# Mutations in a minibinder against a SEC-C domain-containing protein

The target is a SEC-C domain-containing protein from a Planctomycetota bacterium.

Target sequence: MTSKQVALGVAEFCDSSFARGAGVPDAELRRIAEHVVELCYERLGKEPRFLDAEDVRALVVQLLPGRFARRDPLAARVREVLDAFVEHVAASRVMMNAFEVRQALPAACEEFESIVRIGANVPEAPARSDPFVHGASKLGRNDPCSCGSGKKFKKCHGKDD

Starting binder sequence: DEEMAREARASFLEWVENANPTKEELRMRARSSFRFHKENIKSKKVLRSLLRWLRDRTKAARRAVGGDDDDDDAELDALA

In silico complex, binder last:
């Protein structure tokens, strides 16, 4: 578990001038940053300063769409947040592959935006949360379907959201 | 594509200067950078020139950190 490293990385970015300059409301920016930093540590096994272009593509195109509901309007903020996040990491001047990451990011974000906008993503369940998490009701209401076992929303809980 | 190679060289120099990288970090970067450039630079002439430059500068940076780099020089030659 790297939750402490994730929390620290998110806080450092959210306090940065790059995050403030991104033009994204604080709550949305923090939520996106949490997804990104969690994926770095938990799925890629890397501190952000060690990301390379291949990692950026995997993170943004293969992993990140699962953190969003289909056609989730939050997806429209992701490019701005990721641009700011990469510049935040690069500003330390110890980011190993900053040039390559910057070069890979626009196309990856465009693919991400397309995937979520057309609803091609399979949202992950929010079930990792404490049962006291908000979410007006558990499954039946705001359906990113937790079952995700190869079936689409149309098959599983099909309706609304 | 020559612009891309020029920026890649500048990025390497900036990183070495500011990060004071370890020998392992220099090896890691070489692997990632060579793969990236092989996939993204279309001109064979530009690519060959860039990879040779990066290889030689990576070897020089590793020597500047100290110690004996002979085994790693062979890996860098193979990557380039």
């Amino acid at each position: 578990m790297t939750s402490k490293q994730v929390a620290l990385g998110v806080a450092e970015f959210c306090d940065s001038s790059f995050a403030r300059g991104a033009g994204v409301p604080d709550a949305e920016l923090r939520r996106i940053a949490e997804h990104v930093v969690e994926l770095c540590y938990e799925r890629l096994g890397k501190e952000p300063r060690f990301l390379d272009a291949e990692d950026v593509r995997a993170l943004v195109v293969q992993l990140l769409p699962g953190r969003f509901a289909r056609r989730d309007p939050l997806a429209a903020r992701v490019r701005e947040v990721l641009d700011a996040f990469v510049e935040h990491v690069a500003a330390s001047r110890v980011m190993m592959n900053a040039f390559e990451v910057r070069q890979a990011l626009p196309a990856a974000c465009e693919e991400f935006e397309s995937i979520v906008r057309i609803g091609a993503n399979v949202p992950e369940a929010p079930a990792r949360s404490d049962p006291f998490v908000h979410g007006a009701s558990k499954l039946g209401r705001n359906d990113p379907c937790s079952c995700g076992s190869g079936k689409k929303f149309k098959k599983c809980h099909g309706k609304d959201d | 594509d020559e612009e891309m190679a020029r920026e890649a060289r500048a990025s390497f120099l900036e990183w070495v200067e500011n990060a004071n990288p370890t020998k392992e970090e220099l090896r890691m970067r070489a692997r990632s950078s060579f793969r990236f450039h092989k996939e993204n630079i279309k001109s064979k002439k530009v690519l060959r020139s860039l990879l040779r430059w990066l290889r030689d500068r990576t070897k020089a940076a590793r020597r500047a950190v100290g110690g004996d780099d002979d085994d790693d020089d062979a890996e860098l030659d193979a990557l380039a």

However plausible, the structures and binding effects described here are computed predictions, not measurements.

## 1. Positions 28, 32, 36 and 37

The first candidate mutates the binder's second helix: methionine 28 to alanine, and serine 32, phenylalanine 36 and histidine 37 each to tyrosine. The original residues respectively touch target Met96, hydrogen-bond to target Asp52, lie against target Ala53, Glu100 and Gln103, and meet target Phe99.

Predicted binding is far weaker, so the starting design remains the baseline. No reliable complex emerges. Three tyrosines may crowd the interface while alanine leaves a gap, but these effects cannot be separated.

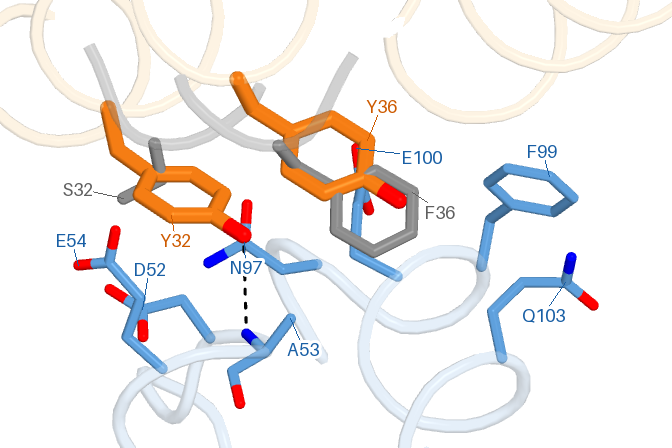
Serine 32 and phenylalanine 36 to tyrosine, with old side chains gray, new ones orange and target residues, including Asp52, Ala53 and Glu100, blue. In every panel, a dashed line is a polar contact in that particular model; some don't hold up in repeat predictions, and the text doesn't count them.

## 2. Positions 35 and 36

This candidate changes arginine 35 to tyrosine and phenylalanine 36 to methionine. The arginine forms a salt bridge with target Glu54, beside the phenylalanine's contact with target Ala53.

The candidate is predicted to bind much more weakly, and its placement is uncertain. Losing a charge pair and a rigid packing surface together is a plausible cause.

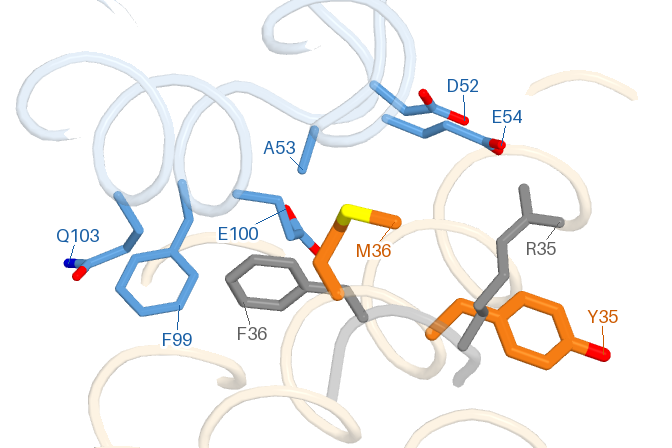
Arginine 35 to tyrosine and phenylalanine 36 to methionine, overlaid on the baseline pose near target Ala53, Glu54 and Gln103.

## 3. Positions 7, 8, 11 and 19

The mutations are glutamate 7 to lysine, alanine 8 to methionine, serine 11 to asparagine and alanine 19 to leucine, all in the first helix. The first three positions contact target Phe99, and the fourth target Val94.

Predicted affinity is far lower, with no dependable binding arrangement. The alanines may sit too close to the target to allow larger side chains.

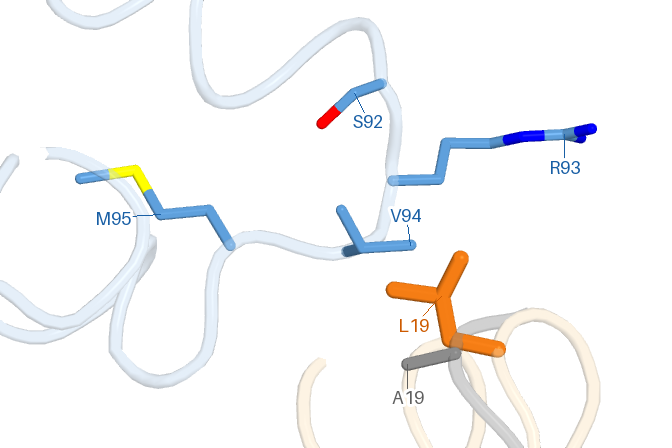
Alanine 19 to leucine, overlaid on the baseline pose near target Arg93 and Val94.

## 4. Positions 29 and 35

Here arginine 29 to valine accompanies arginine 35 to lysine. Binder Arg29 lies along target Met96 and hydrogen-bonds to its backbone, while binder Arg35 pairs with target Glu54.

The modelled interaction gets much weaker, and new contacts cannot be assigned. Valine's side chain cannot donate the hydrogen bond, and lysine, although still positive, may lack arginine's reach.

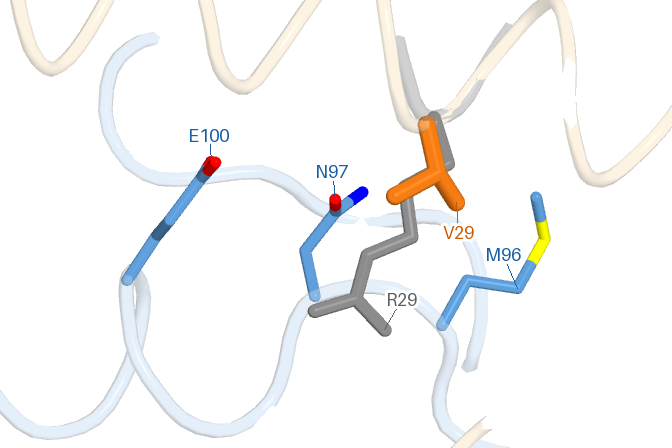
Arginine 29 to valine beside target Met96, Asn97 and Glu100.

## 5. Positions 32 and 36

Serine 32 to aspartate alters the hydrogen-bond partner of target Asp52, and phenylalanine 36 to tyrosine alters the ring against target Ala53, Glu100 and Gln103.

This candidate is predicted to bind far worse and has no well-defined position on the target. Aspartate may be repelled by the acidic surroundings, or tyrosine's hydroxyl may not fit.

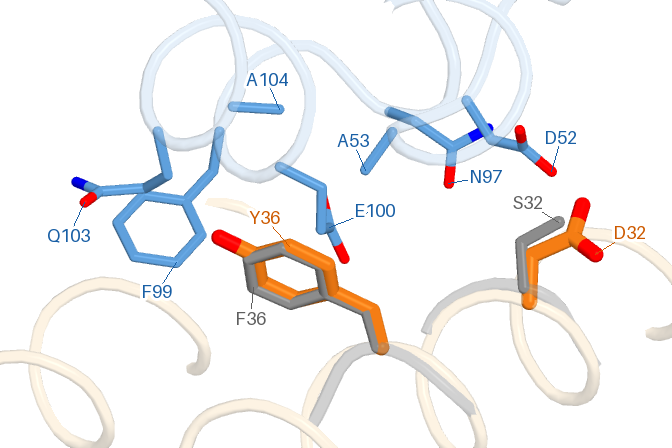
Serine 32 to aspartate and phenylalanine 36 to tyrosine, overlaid on the baseline pose near target Asp52 and Glu100.

## 6. Positions 8 and 37

Alanine 8 to glycine and histidine 37 to phenylalanine change residues that meet target Phe99 from different helices.

Predicted binding is essentially unchanged, and the starting design stays the baseline. Binder Gly8 only grazes target Phe99, while binder Phe37 rests against it. One ring apparently substitutes for another, although a small gain could be masking a loss from the missing methyl group.

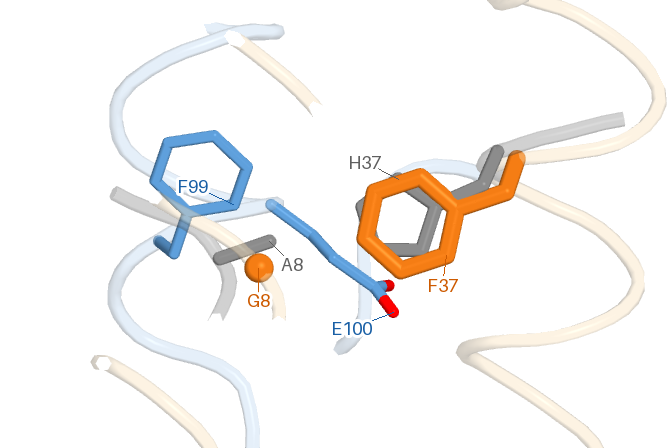
Alanine 8 to glycine and histidine 37 to phenylalanine beside target Phe99 and Glu100.

## 7. Positions 18 and 32

This candidate combines asparagine 18 to phenylalanine with serine 32 to histidine. The asparagine touches target Arg93, and the serine hydrogen-bonds to target Asp52.

Predicted binding is stronger, and both mutations enter the baseline. Binder His32 contacts target Asp52, Ala53, Asn97 and Glu100 and hydrogen-bonds to that alanine's backbone. Binder Phe18 stays against target Arg93, now joined by binder Glu14. Histidine's polar ring plausibly helps by bridging two target segments, though its contribution is not isolated.

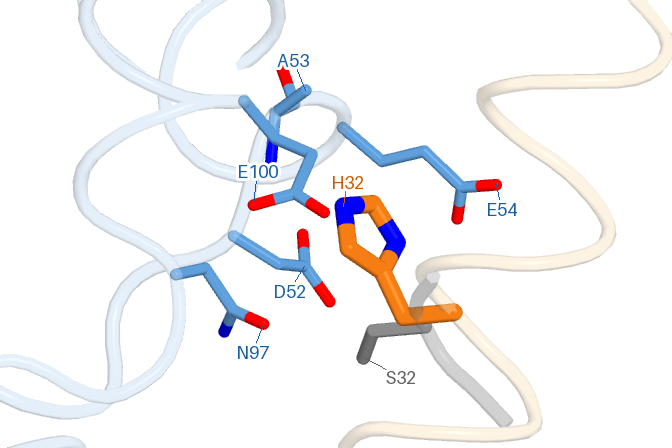
Serine 32 to histidine among target Asp52, Ala53, Asn97 and Glu100.

## 8. Positions 15, 29, 36 and 37

The mutations are tryptophan 15 to aspartate, arginine 29 to valine, phenylalanine 36 to serine and histidine 37 to phenylalanine. On the target, the tryptophan covers Val94 and Met96, the arginine holds Met96, the phenylalanine meets Ala53, Glu100 and Gln103, and the histidine touches Phe99.

Predicted affinity is much lower, and no trustworthy complex results. Exchanging two large aromatic residues for small polar ones probably removes important hydrophobic packing.

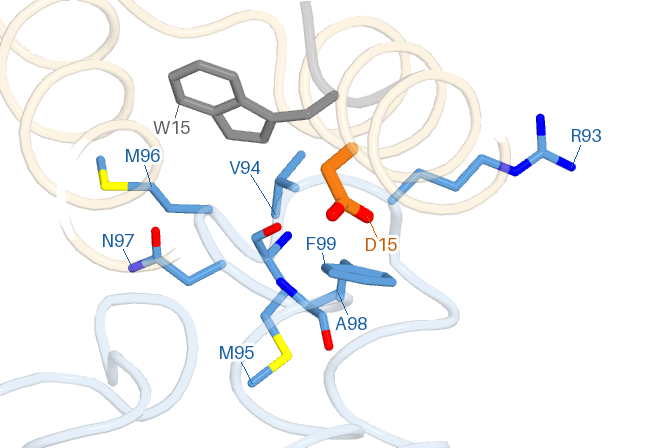
Tryptophan 15 to aspartate, overlaid on the baseline pose near target Val94 and Met96.

## 9. Positions 62 and 69

Arginine 62 to leucine falls in the third helix, and aspartate 69 to glycine in the fourth. Neither original residue consistently touches the target.

The candidate is predicted to bind more tightly and becomes the baseline. The new residues also lack persistent target contacts, so the contacts do not explain the gain.

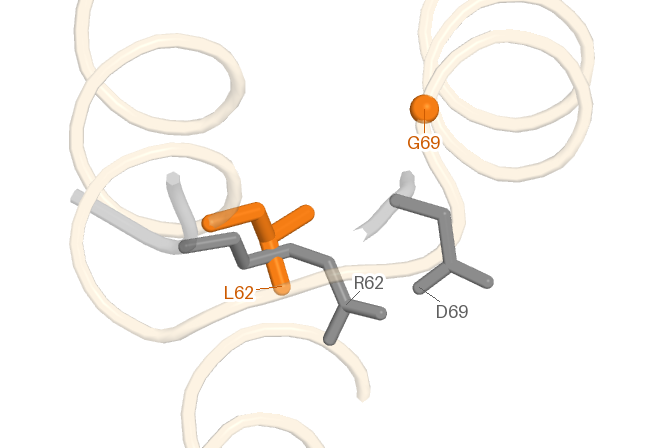
Arginine 62 to leucine and aspartate 69 to glycine, with no target residue near enough to show.

## 10. Positions 25 and 33

Glutamate 25 to lysine is paired with serine 33 to proline in the second helix. The glutamate lies against target Phe50 and Met96, and the serine hydrogen-bonds to target Glu100.

The modelled interaction gets far weaker, leaving the binder's position unresolved. Proline removes the hydroxyl and may distort the helix, while lysine may be repelled by nearby target Arg49.

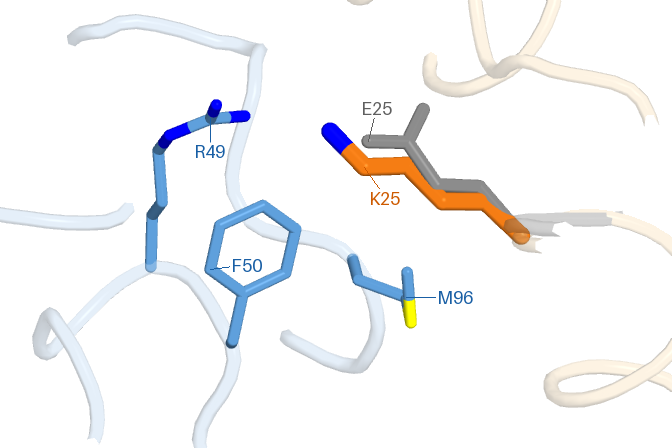
Glutamate 25 to lysine, overlaid on the baseline pose near target Arg49, Phe50 and Met96.

## 11. Positions 4, 18, 59 and 65

This candidate changes methionine 4 to tryptophan, phenylalanine 18 back to asparagine, lysine 59 to arginine and valine 65 to alanine. The methionine touches target Phe99 and the phenylalanine target Arg93; the other two, in the third helix, make no lasting target contact.

Predicted affinity is higher, and all four mutations are carried forward. Binder Trp4 reaches target Gln103 as well as Phe99, binder Asn18 still meets target Arg93, and binder Arg29 gains a salt bridge with target Glu100. The broad indole ring may contribute extra packing. The reversion also hints that histidine mattered more than phenylalanine in candidate 7.

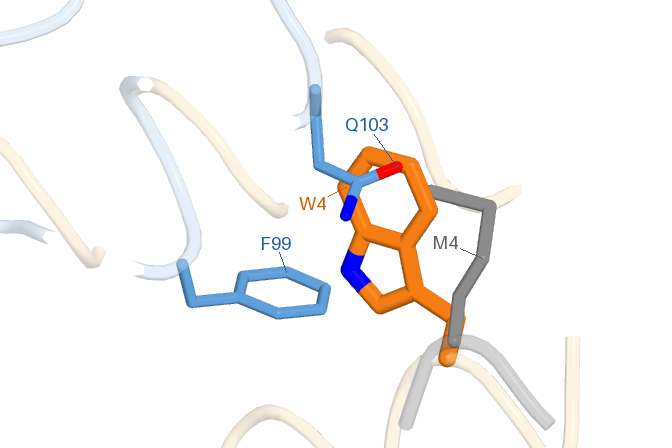
Methionine 4 to tryptophan beside target Phe99 and Gln103.

## 12. Positions 7 and 14

Glutamate 7 to aspartate and glutamate 14 to tyrosine alter first-helix residues touching target Phe99 and Arg93, respectively.

The candidate is predicted to bind worse and is set aside. Binder Asp7 retains the contact with target Phe99, which binder Ser11 regains. Binder Tyr14 and Asn18 now meet target Val94 instead of Arg93, and binder Trp15 loses its contact with that valine. The tyrosine may be displacing more useful packing.

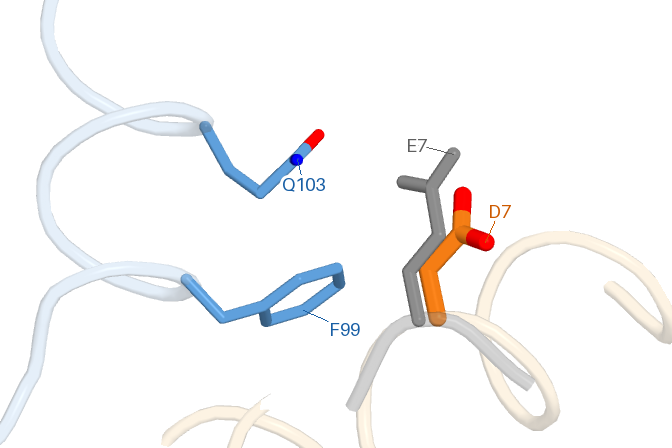
Glutamate 7 to aspartate beside target Phe99 and Gln103.

## 13. Positions 8 and 33

Here alanine 8 to histidine accompanies serine 33 to glutamine. The alanine sits against target Phe99, and the serine hydrogen-bonds to target Glu100.

Predicted binding is much weaker, without a credible docking geometry. Both replacements are larger, so either could hold the helices away from the target.

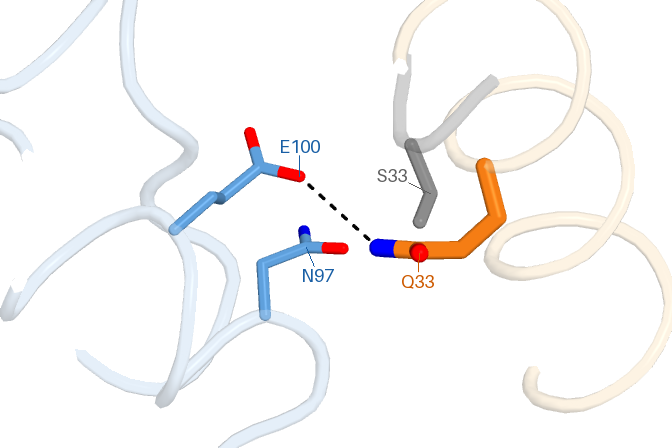
Serine 33 to glutamine beside target Asn97 and Glu100.

## 14. Positions 25 and 36

The mutations are glutamate 25 to leucine, at target Phe50 and Met96, and phenylalanine 36 to methionine, at target Ala53, Glu100 and Gln103.

This candidate is predicted to bind far more weakly, and its contacts are uncertain. Hydrophobicity alone seems insufficient: flexible methionine may be a poor substitute for a flat ring, or the glutamate's charge may matter.

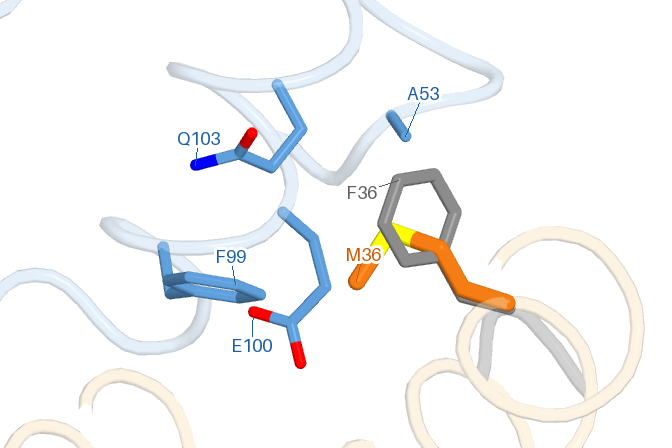
Phenylalanine 36 to methionine, overlaid on the baseline pose near target Ala53, Glu100 and Gln103.

## 15. Positions 7, 25, 29 and 36

This candidate changes glutamate 7 to lysine, glutamate 25 to aspartate, arginine 29 to methionine and phenylalanine 36 to valine. On the target, the first touches Phe99, the second Phe50 and Met96, the third Met96 and Glu100, and the fourth Ala53, Glu100 and Gln103.

The modelled interaction gets much weaker, with no convincing bound structure. Methionine can supply neither arginine's hydrogen bond nor its salt bridge, and the shorter aspartate and valine probably sacrifice packing.

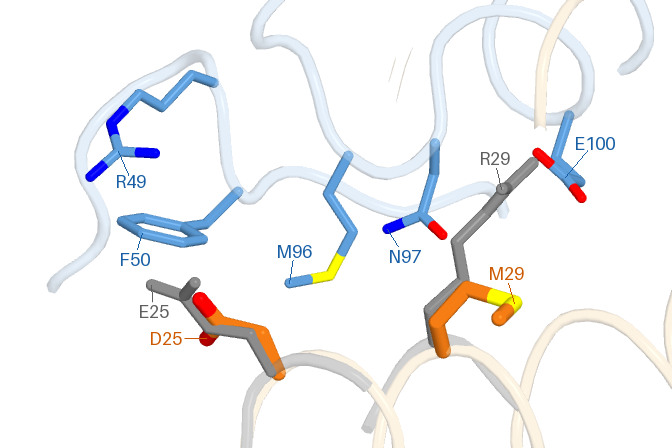
Arginine 29 to methionine and glutamate 25 to aspartate, overlaid on the baseline pose near target Phe50, Met96 and Glu100.

## 16. Positions 4 and 33

Tryptophan 4 to isoleucine changes the residue spanning target Phe99 and Gln103, while serine 33 to glutamine changes a hydrogen-bond partner of target Glu100.

Predicted affinity is far lower, and the binder cannot be placed reliably. Glutamine also appears in candidate 13, which suggests limited room at position 33, although losing the indole could contribute.

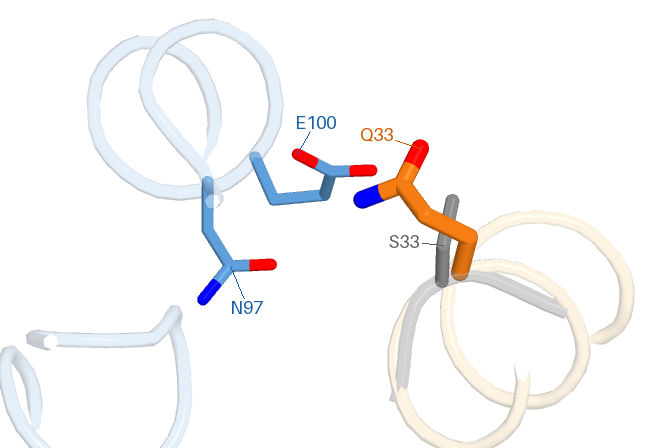
Serine 33 to glutamine, overlaid on the baseline pose near target Asn97 and Glu100.

## What the predictions favor

Candidate 11 is the best design overall and is predicted to bind far better than the start. It carries Trp4, His32, Arg59, Leu62, Ala65 and Gly69, and its interface is modelled with confidence.

Final binder sequence: DEEWAREARASFLEWVENANPTKEELRMRARHSFRFHKENIKSKKVLRSLLRWLRDRTRAALRAAGGDGDDDDAELDALA

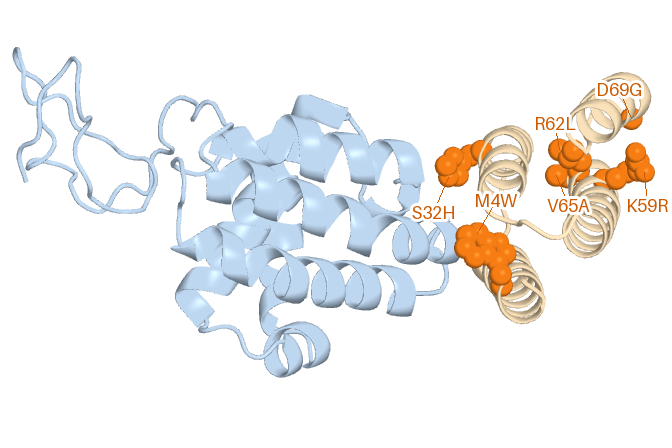
The final complex, with the target pale blue, the binder pale orange and side chains that differ from the start as orange spheres.

The predictions favor two binder helices covering the target's hydrophobic Val94, Met96 and Phe99. In the first, large aromatic Trp4 and Trp15 supply broad surfaces, alongside small Ala8 and Ala19. In the second, Glu25 and Met28 meet target Met96, and either histidine or phenylalanine at position 37 appears to suit target Phe99.

Near the target's acidic Asp52, Glu54 and Glu100, the favored binder has arginines at 29 and 35 for salt bridges, histidine at 32 for packing and a backbone hydrogen bond, a small hydroxyl side chain at 33 and phenylalanine at 36.

The predictions argue against enlarging binder Ala8 or Ser33, removing the aromatic surfaces, or adding negative charge beside the target's acids. Every candidate that replaces binder Glu25, Arg29, Ser33, Arg35 or Phe36 has far weaker predicted binding. Because those mutations always come with others, the case for preserving this face of the helix is firmer than the case for any single residue.